The starting design was a 113-residue nanobody set against a Streptococcus glycosyltransferase (group 2 domain protein). It met the target with CDR2, CDR3 and part of its framework, covering helix, loop and strand.

Target sequence: MNYVVIPAYQPDNKLIKLVEKIHDKSDFKILIIDDGSSPACQKIFDKASQYATILRHEVNQGKGHALKTAFQFIKEQNSYGTVVTADADGQHKI

Starting nanobody: QVQLQESGGGLVQPGGSLRLSCAASGTDSSLNNVGWYRQAPGKERELVASIYSDGTKLYAESVEGRFTISRDNVKNTLYLQMNSLKPEDTAMYYCRDYRSGSWGQGTQVTVSS

Modelled complex:
């Protein structure tokens, strides 16, 4: 299983556009780490959950800790291949 | 390459149920990362449900709790169980293999009283 990992803090609709593009262009499983975003962002994560598995931190812990959370989740799946990362604001090209 | 054939569509009353099937055949026809889409007349094709090789299932909000995606790897067949059908579920339903990007031909679902 190949993964795209997206750490996200206070995302907007750019996250939705990103996950739609990744889903359209690849068979990679999308993993989003909600790094303690405010409740106002819940609508964004709800929409993204159609394309991605969402893991949540209760409070912001920073990108490094978000990535550690993702890598531990992937390691526990017992079957993984390539892992890549992308920015929630859509700056990463796919 | 993978070839996909949908079946199980038809006319059903609101509140009814249907089960769609998608049979995969051809070289490298394993159903690993796959899903169902639908397209109503005059609308864009939209994602309905996905299932991944690890068994993870994801659903559009509009169908969650009513539709169930499943897969039989022995029969190489993808399923969509559709319960509590509504008129807004009326569409052509397609399966898609995400690795190859291949689509089936579609099966029509019509929910009408």
């Amino acid at each position: 299983m190949n993964y795209v990992v997206i750490p996200a803090y206070q995302p907007d609709n750019k996250l939705i556009k990103l996950v739609e593009k990744i889903h359209d262009k690849s068979d990679f499983k999308i993993l989003i780490i909600d790094d303690g975003s405010s409740p106002a962002c819940q609508k964004i994560f709800d929409k993204a959950s159609q394309y991605a598995t969402i893991l949540r931190h209760e409070v912001n812990q920073g990108k490094g800790h978000a990535l550690k959370t993702a890598f531990q989740f992937i390691k526990e799946q017992n079957s993984y291949g390539t892992v890549v990362t992308a920015d929630a604001d859509g700056q990463h090209k796919i | 390459q993978v070839q996909l054939q949908e079946s199980g569509g038809g006319l059903v009353q609101p509140g009814g149920s249907l089960r769609l099937s998608c049979a995969a055949s051809g070289t490298d026809s394993s159903l690993n990362n796959v899903g169902w889409y639908r397209q109503a007349p005059g609308k864009e094709r939209e994602l309905v449900a996905s299932i991944y090789s690890d068994g993870t299932k994801l659903y559009a909000e509009s169908v969650e709790g009513r539709f169930t995606i499943s897969r039989d790897n022995v029969k190489n067949t993808l399923y969509l169980q559709m319960n509590s059908l509504k008129p807004e579920d009326t569409a052509m339903y397609y399966c898609r293999d995400y690795r190859s990007g291949s689509w089936g031909q579609g099966t029509q679902v019509t929910v009408s009283s």

Residues are numbered sequentially along each chain, not by an antibody scheme. In the binder's CDR2, Y52, D54 and T56 gathered around the target's K29, while L58 lay against target Q50, Y51 and A52. Framework residues Y37 and L47 met the target's helical H23. From CDR3, R96 formed a salt bridge with target D24, and Y98 rested on target H23 and D27.

All structures and effects described here were computed, and none was confirmed by experiment. Every substitution was in the binder, and each mutant was built from and compared with the reference, the best design up to that point.

## Mutant 1: T56Y/R96N

T56Y/R96N ranked far worse than the starting design. T56 had hydrogen-bonded to target K29, and R96 had held target D24 by both charge and a backbone hydrogen bond. The mutant could not be placed reliably, and either loss may have been responsible.

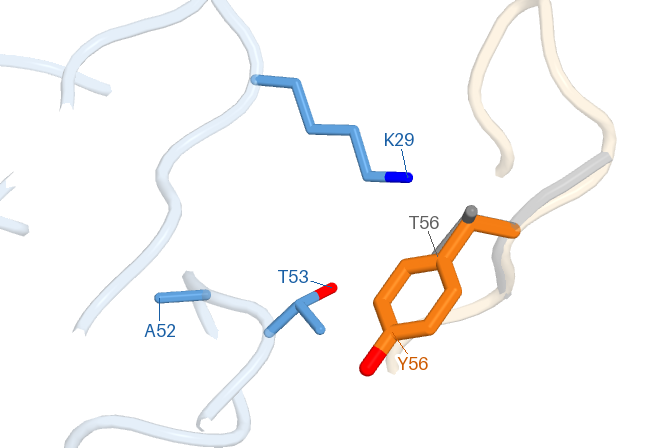
T56Y overlaid on the earlier pose near target K29, A52 and T53, with the old side chain gray, the new one orange and target residues blue. Dashes in these pictures mark polar contacts in a single prediction; the discussion ignores those that don't recur across predictions.

## Mutant 2: Y98F

Y98F was predicted to stabilize the complex and became the reference. Without its hydroxyl, this CDR3 ring still lay against target H23 and D27, though the pose shifted. The ring apparently sufficed for packing, but its unchanged partners do not explain the gain.

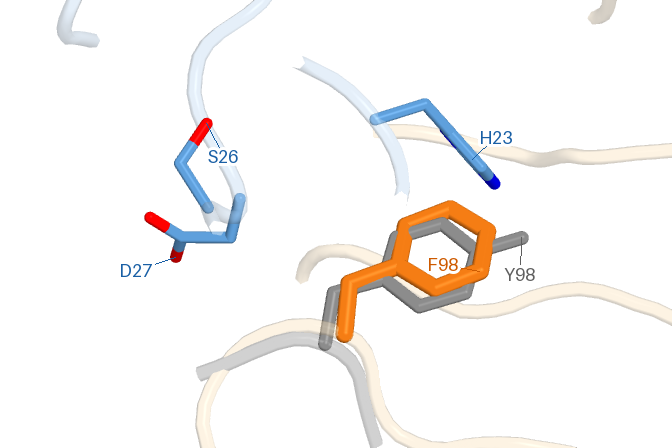
Y98F beside target H23, S26 and D27.

## Mutant 3: S50T/R99W

With S50T/R99W, computed binding went down. In the reference, S50 in CDR2 grazed target Q50 and R99 in CDR3 leaned on target D27. The mutant sat differently: T50 hydrogen-bonded to target Q77, and W99 lay against target F45, D46, I54 and R56. These new contacts seemingly did not repay the loss of the old arrangement.

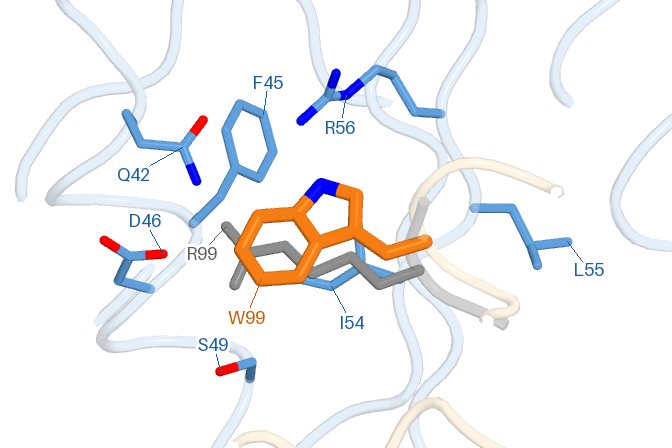
R99W near target F45, D46, I54 and R56, with the old binder overlaid on the new pose.

## Mutant 4: S50R/R96D

S50R/R96D was predicted to be severely damaging, and no dependable pose emerged. Replacing R96, which had bonded to the backbone of target D24, would bring one acid near another. A long arginine at position 50 might also have crowded the interface.

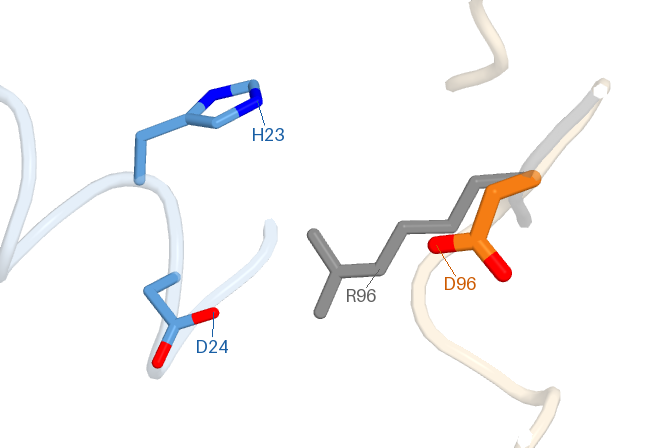
R96D overlaid on the earlier pose near target H23 and D24.

## Mutant 5: Y52K/T56V

Y52K/T56V was much less likely to bind, by the model. Both original residues had touched target K29. Lysine would put a like charge beside it, and valine cannot make threonine's hydrogen bond, though with no reliable pose both explanations remain inferences.

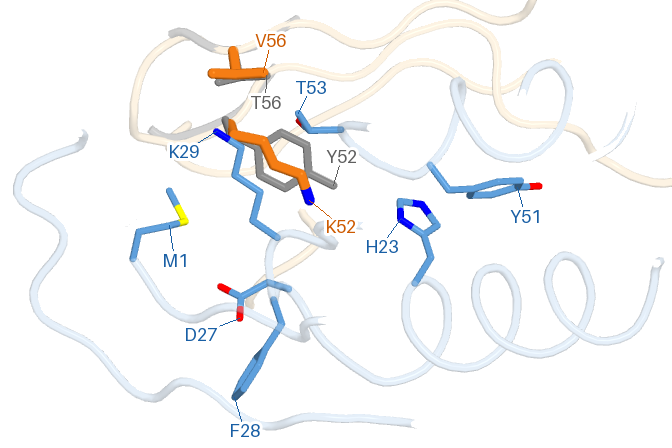
Y52K/T56V overlaid on the earlier pose around target M1, F28 and K29.

## Mutant 6: R99W

R99W alone sent computed binding sharply down. Arginine had rested on target D27, an acid that plausibly suits it better than it suits a bulky indole. The model found no convincing placement, so the alternative pose of mutant 3 was not reliably reproduced by tryptophan alone.

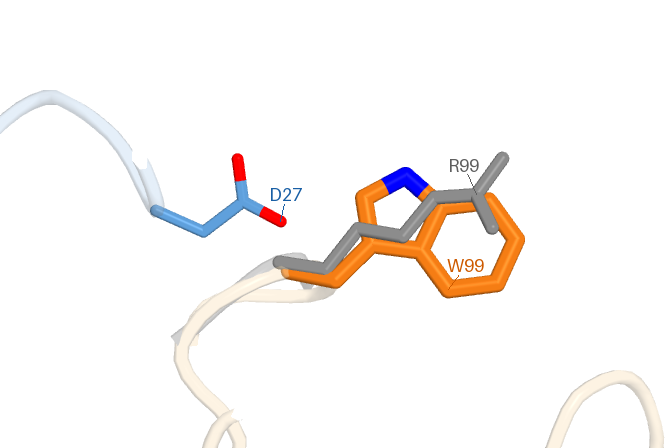
R99W overlaid on the earlier pose beside target D27.

## Mutant 7: Y59L

Y59L was predicted to destabilize the complex greatly. This CDR2 tyrosine had only brushed target S49 and Q50, so contacts do not explain why the pose became uncertain. The ring may have supported the nanobody's own structure.

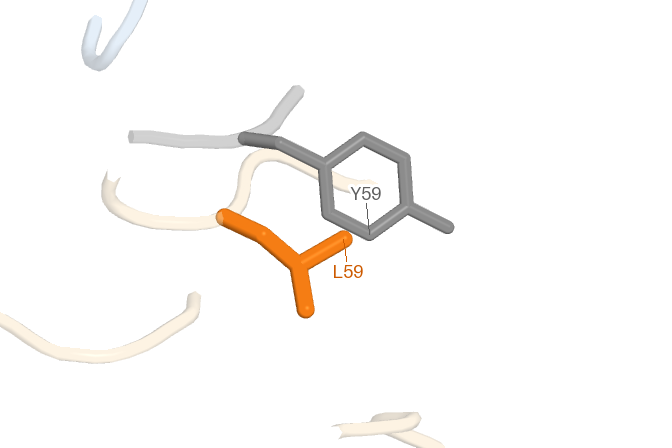
Y59L, with no target residue near enough to be drawn.

## Mutant 8: L58Y/R99N

L58Y/R99N ranked far below the reference. L58 had fitted against target Q50, Y51 and A52, where tyrosine may be too large, while asparagine shortened the side chain that met target D27. The pose was unresolved, and the two effects could not be separated.

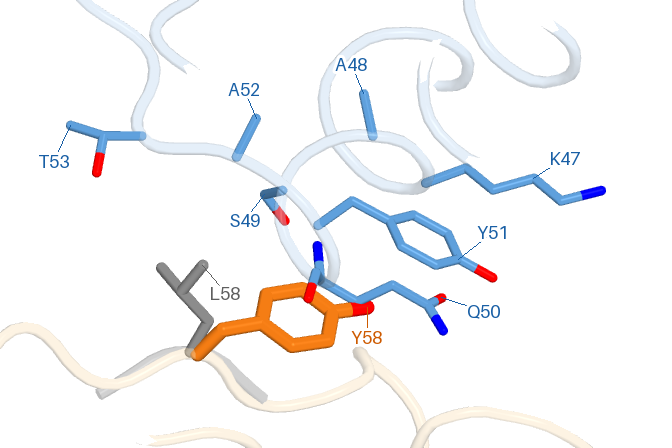
L58Y overlaid on the earlier pose near target Q50, Y51 and A52.

## Mutant 9: D54S/F98Y

Computed binding fell steeply with D54S/F98Y. D54 had formed a salt bridge with target K29, whereas S54 made no lasting contact. The binder took another pose, with Y98 against target E76 instead of H23 and D27. Because this mutant was simply the starting design plus D54S, the move suggests that the aspartate helped anchor the original pose.

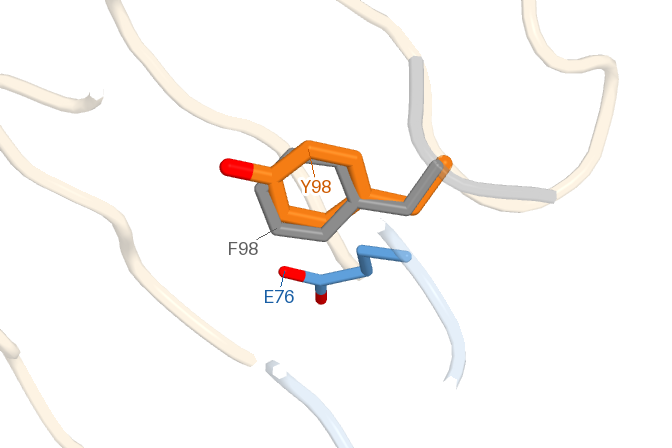
F98Y beside target E76, with the old binder overlaid on the new pose.

## Mutant 10: S30R/D54S

The model judged S30R/D54S far less likely to bind and could not settle on a pose. S30 in CDR1 had no consistent target partner. The lost bridge from D54 to target K29 is therefore the likelier cause, although an effect of the arginine cannot be excluded.

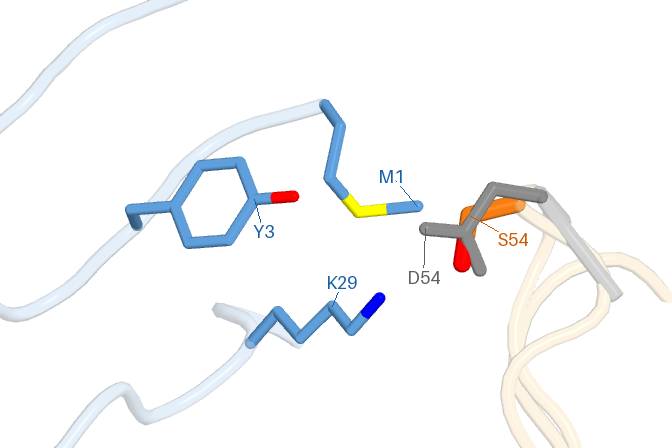
D54S overlaid on the earlier pose near target M1, Y3 and K29.

## Mutant 11: S50T

S50T by itself ranked worse. Where serine had skimmed target Q50, threonine pressed on target H23, and binder R96 regained its salt bridge with D24. However, hydrogen bonds from binder N33 to target D27 and from the binder's L47 backbone to Q50 disappeared, perhaps outweighing those gains.

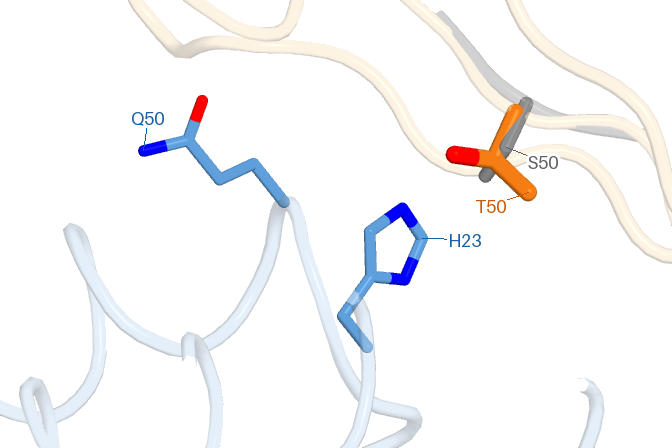
S50T with target H23 and Q50.

## Mutant 12: Y52E/F98H

Y52E/F98H was predicted to be highly damaging. Y52 had covered target K29, and F98 had covered target H23 and D27. Glutamate might in principle pair with the lysine, yet no trustworthy pose appeared. Both substitutions made packing residues more polar, which may have been the cost.

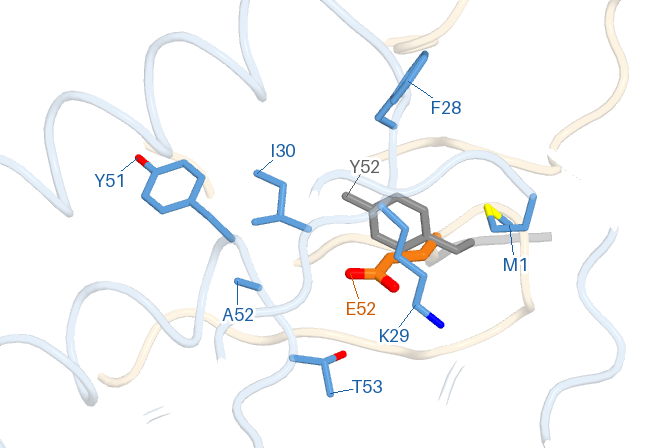
Y52E overlaid on the earlier pose near target M1, F28 and K29.

## Mutant 13: D54T/R99L

D54T/R99L lowered computed binding a great deal and left the placement uncertain. It removed a negative charge facing target K29 and a positive one beside target D27, probably eroding the electrostatic match between the surfaces.

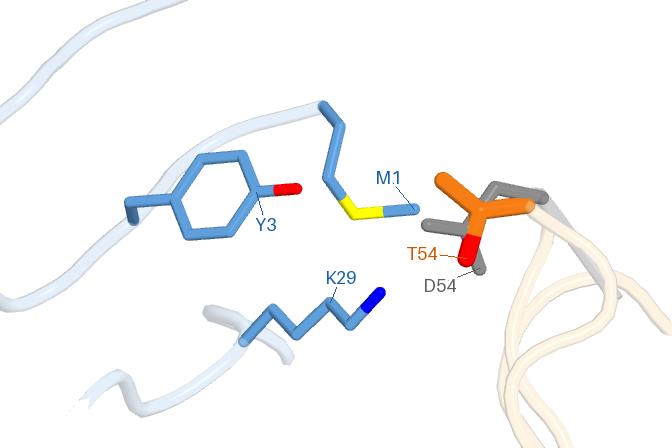
D54T overlaid on the earlier pose beside target M1, Y3 and K29.

## Mutant 14: D54V

D54V was predicted to destabilize the complex strongly. Aspartate had touched target M1 and paired with K29, while the valine mutant had no credible pose. This single substitution isolated position 54, and its outcome fits a need for negative charge, which serine and threonine also lack.

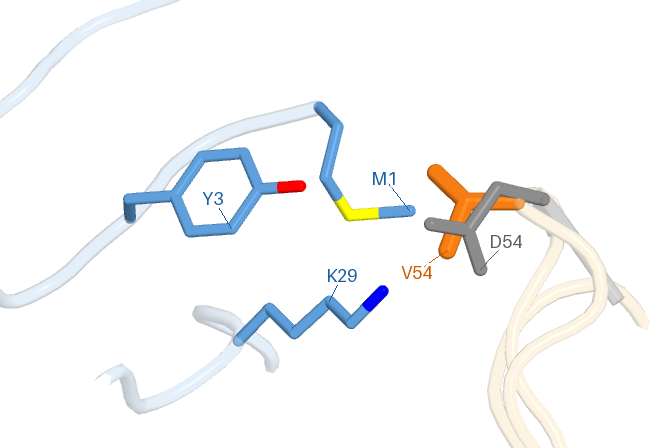
D54V overlaid on the earlier pose near target M1, Y3 and K29.

## Mutant 15: N33L/Y52L

N33L/Y52L ranked far worse, with no reliable placement. N33 in CDR1 had hydrogen-bonded to both the side chain and backbone of target D27, which a leucine side chain cannot do. The other leucine removed the ring beside target K29, and either change could have mattered.

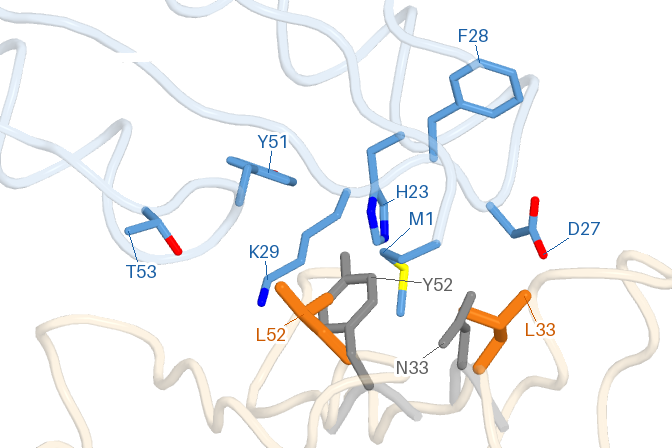
N33L/Y52L overlaid on the earlier pose around target H23, D27 and K29.

## Mutant 16: N33K/S50T

N33K/S50T was predicted to be highly advantageous and became the reference, with Y98F carried along. In place of asparagine's bonds to target D27, K33 hydrogen-bonded to the backbone of target H23, S26 and F28. Such a cluster of carbonyl oxygens at a helix end typically suits lysine's ammonium group.

T50 now both touched and hydrogen-bonded to target H23. Binder N32 picked up a bond to D27, Y52 reached M1 and R96 bridged to D24, while the binder's Y37 and L47 lost their hydrogen bonds. Since S50T alone had ranked worse, the gain depended on N33K, but whether the lysine needed the threonine was not tested.

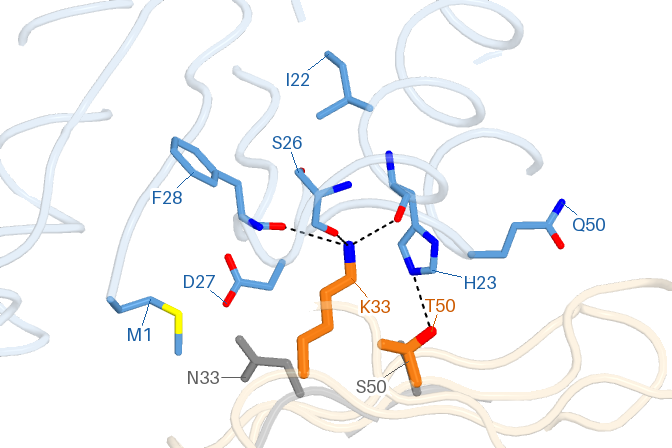
N33K/S50T with target H23, S26, D27 and F28.

## Mutant 17: Y52W/R99N

Y52W/R99N was predicted to be tolerated, ranking about level with the reference, and was not carried forward. W52 kept tyrosine's contacts with target M1 and K29, added F28 and bonded to the backbone of D27. Binder E61 also gained contact with target Q50. Against that, N99 scarcely reached D27 and K33 lost its bond to F28, so gains and losses may have cancelled.

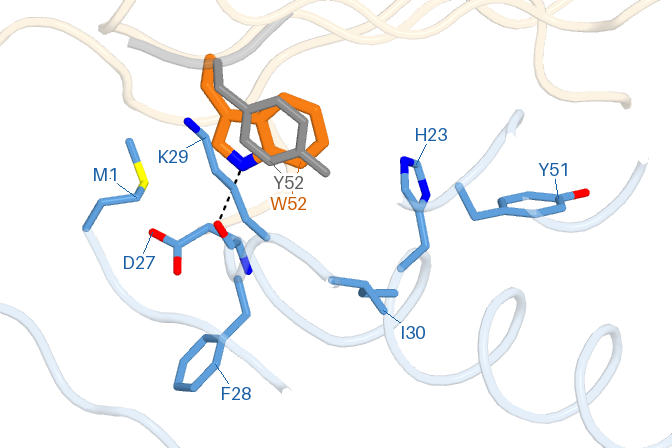
Y52W among target M1, D27, F28 and K29.

## The final design and what the target wants

The best design was mutant 16, carrying N33K/S50T/Y98F. It ranked far better than the start, and its interface was predicted with confidence.

Final nanobody: QVQLQESGGGLVQPGGSLRLSCAASGTDSSLNKVGWYRQAPGKERELVATIYSDGTKLYAESVEGRFTISRDNVKNTLYLQMNSLKPEDTAMYYCRDFRSGSWGQGTQVTVSS

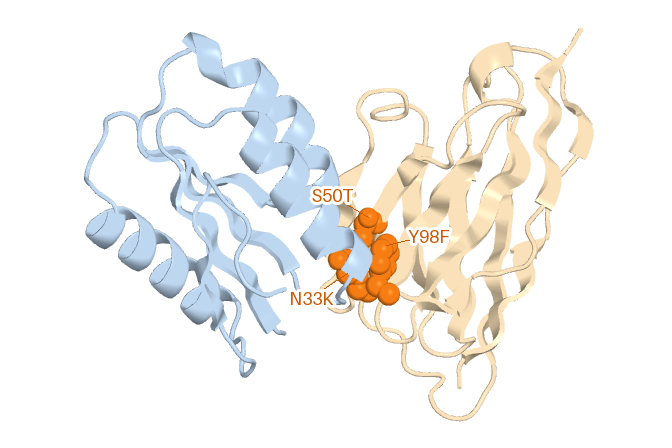
The final complex, with the target pale blue, the binder pale orange and the N33K/S50T/Y98F side chains as orange spheres.

The predictions favor a binder that grips the target's stretch from H23 to K29. A lysine at binder position 33 engages the backbone there, accompanied by threonine at 50 against H23 and asparagine at 32 against D27. Complementary charges flank this center: aspartate at 54 for target K29 and, on less direct evidence, arginine at 96 for target D24.

For packing, the favored binder has phenylalanine at 98, an aromatic ring at 52, and leucines at 47 and 58 against target Y51. It also keeps T56 for its hydrogen bond to K29, and Y59 despite its slight contact.

The predictions argue against removing the charge at 54, placing tryptophan at 99 or leucine at 59, and using T50 without K33. Replacing R96, T56 or L58, or losing the ring at 52, also looks risky, although those changes were only tried in pairs.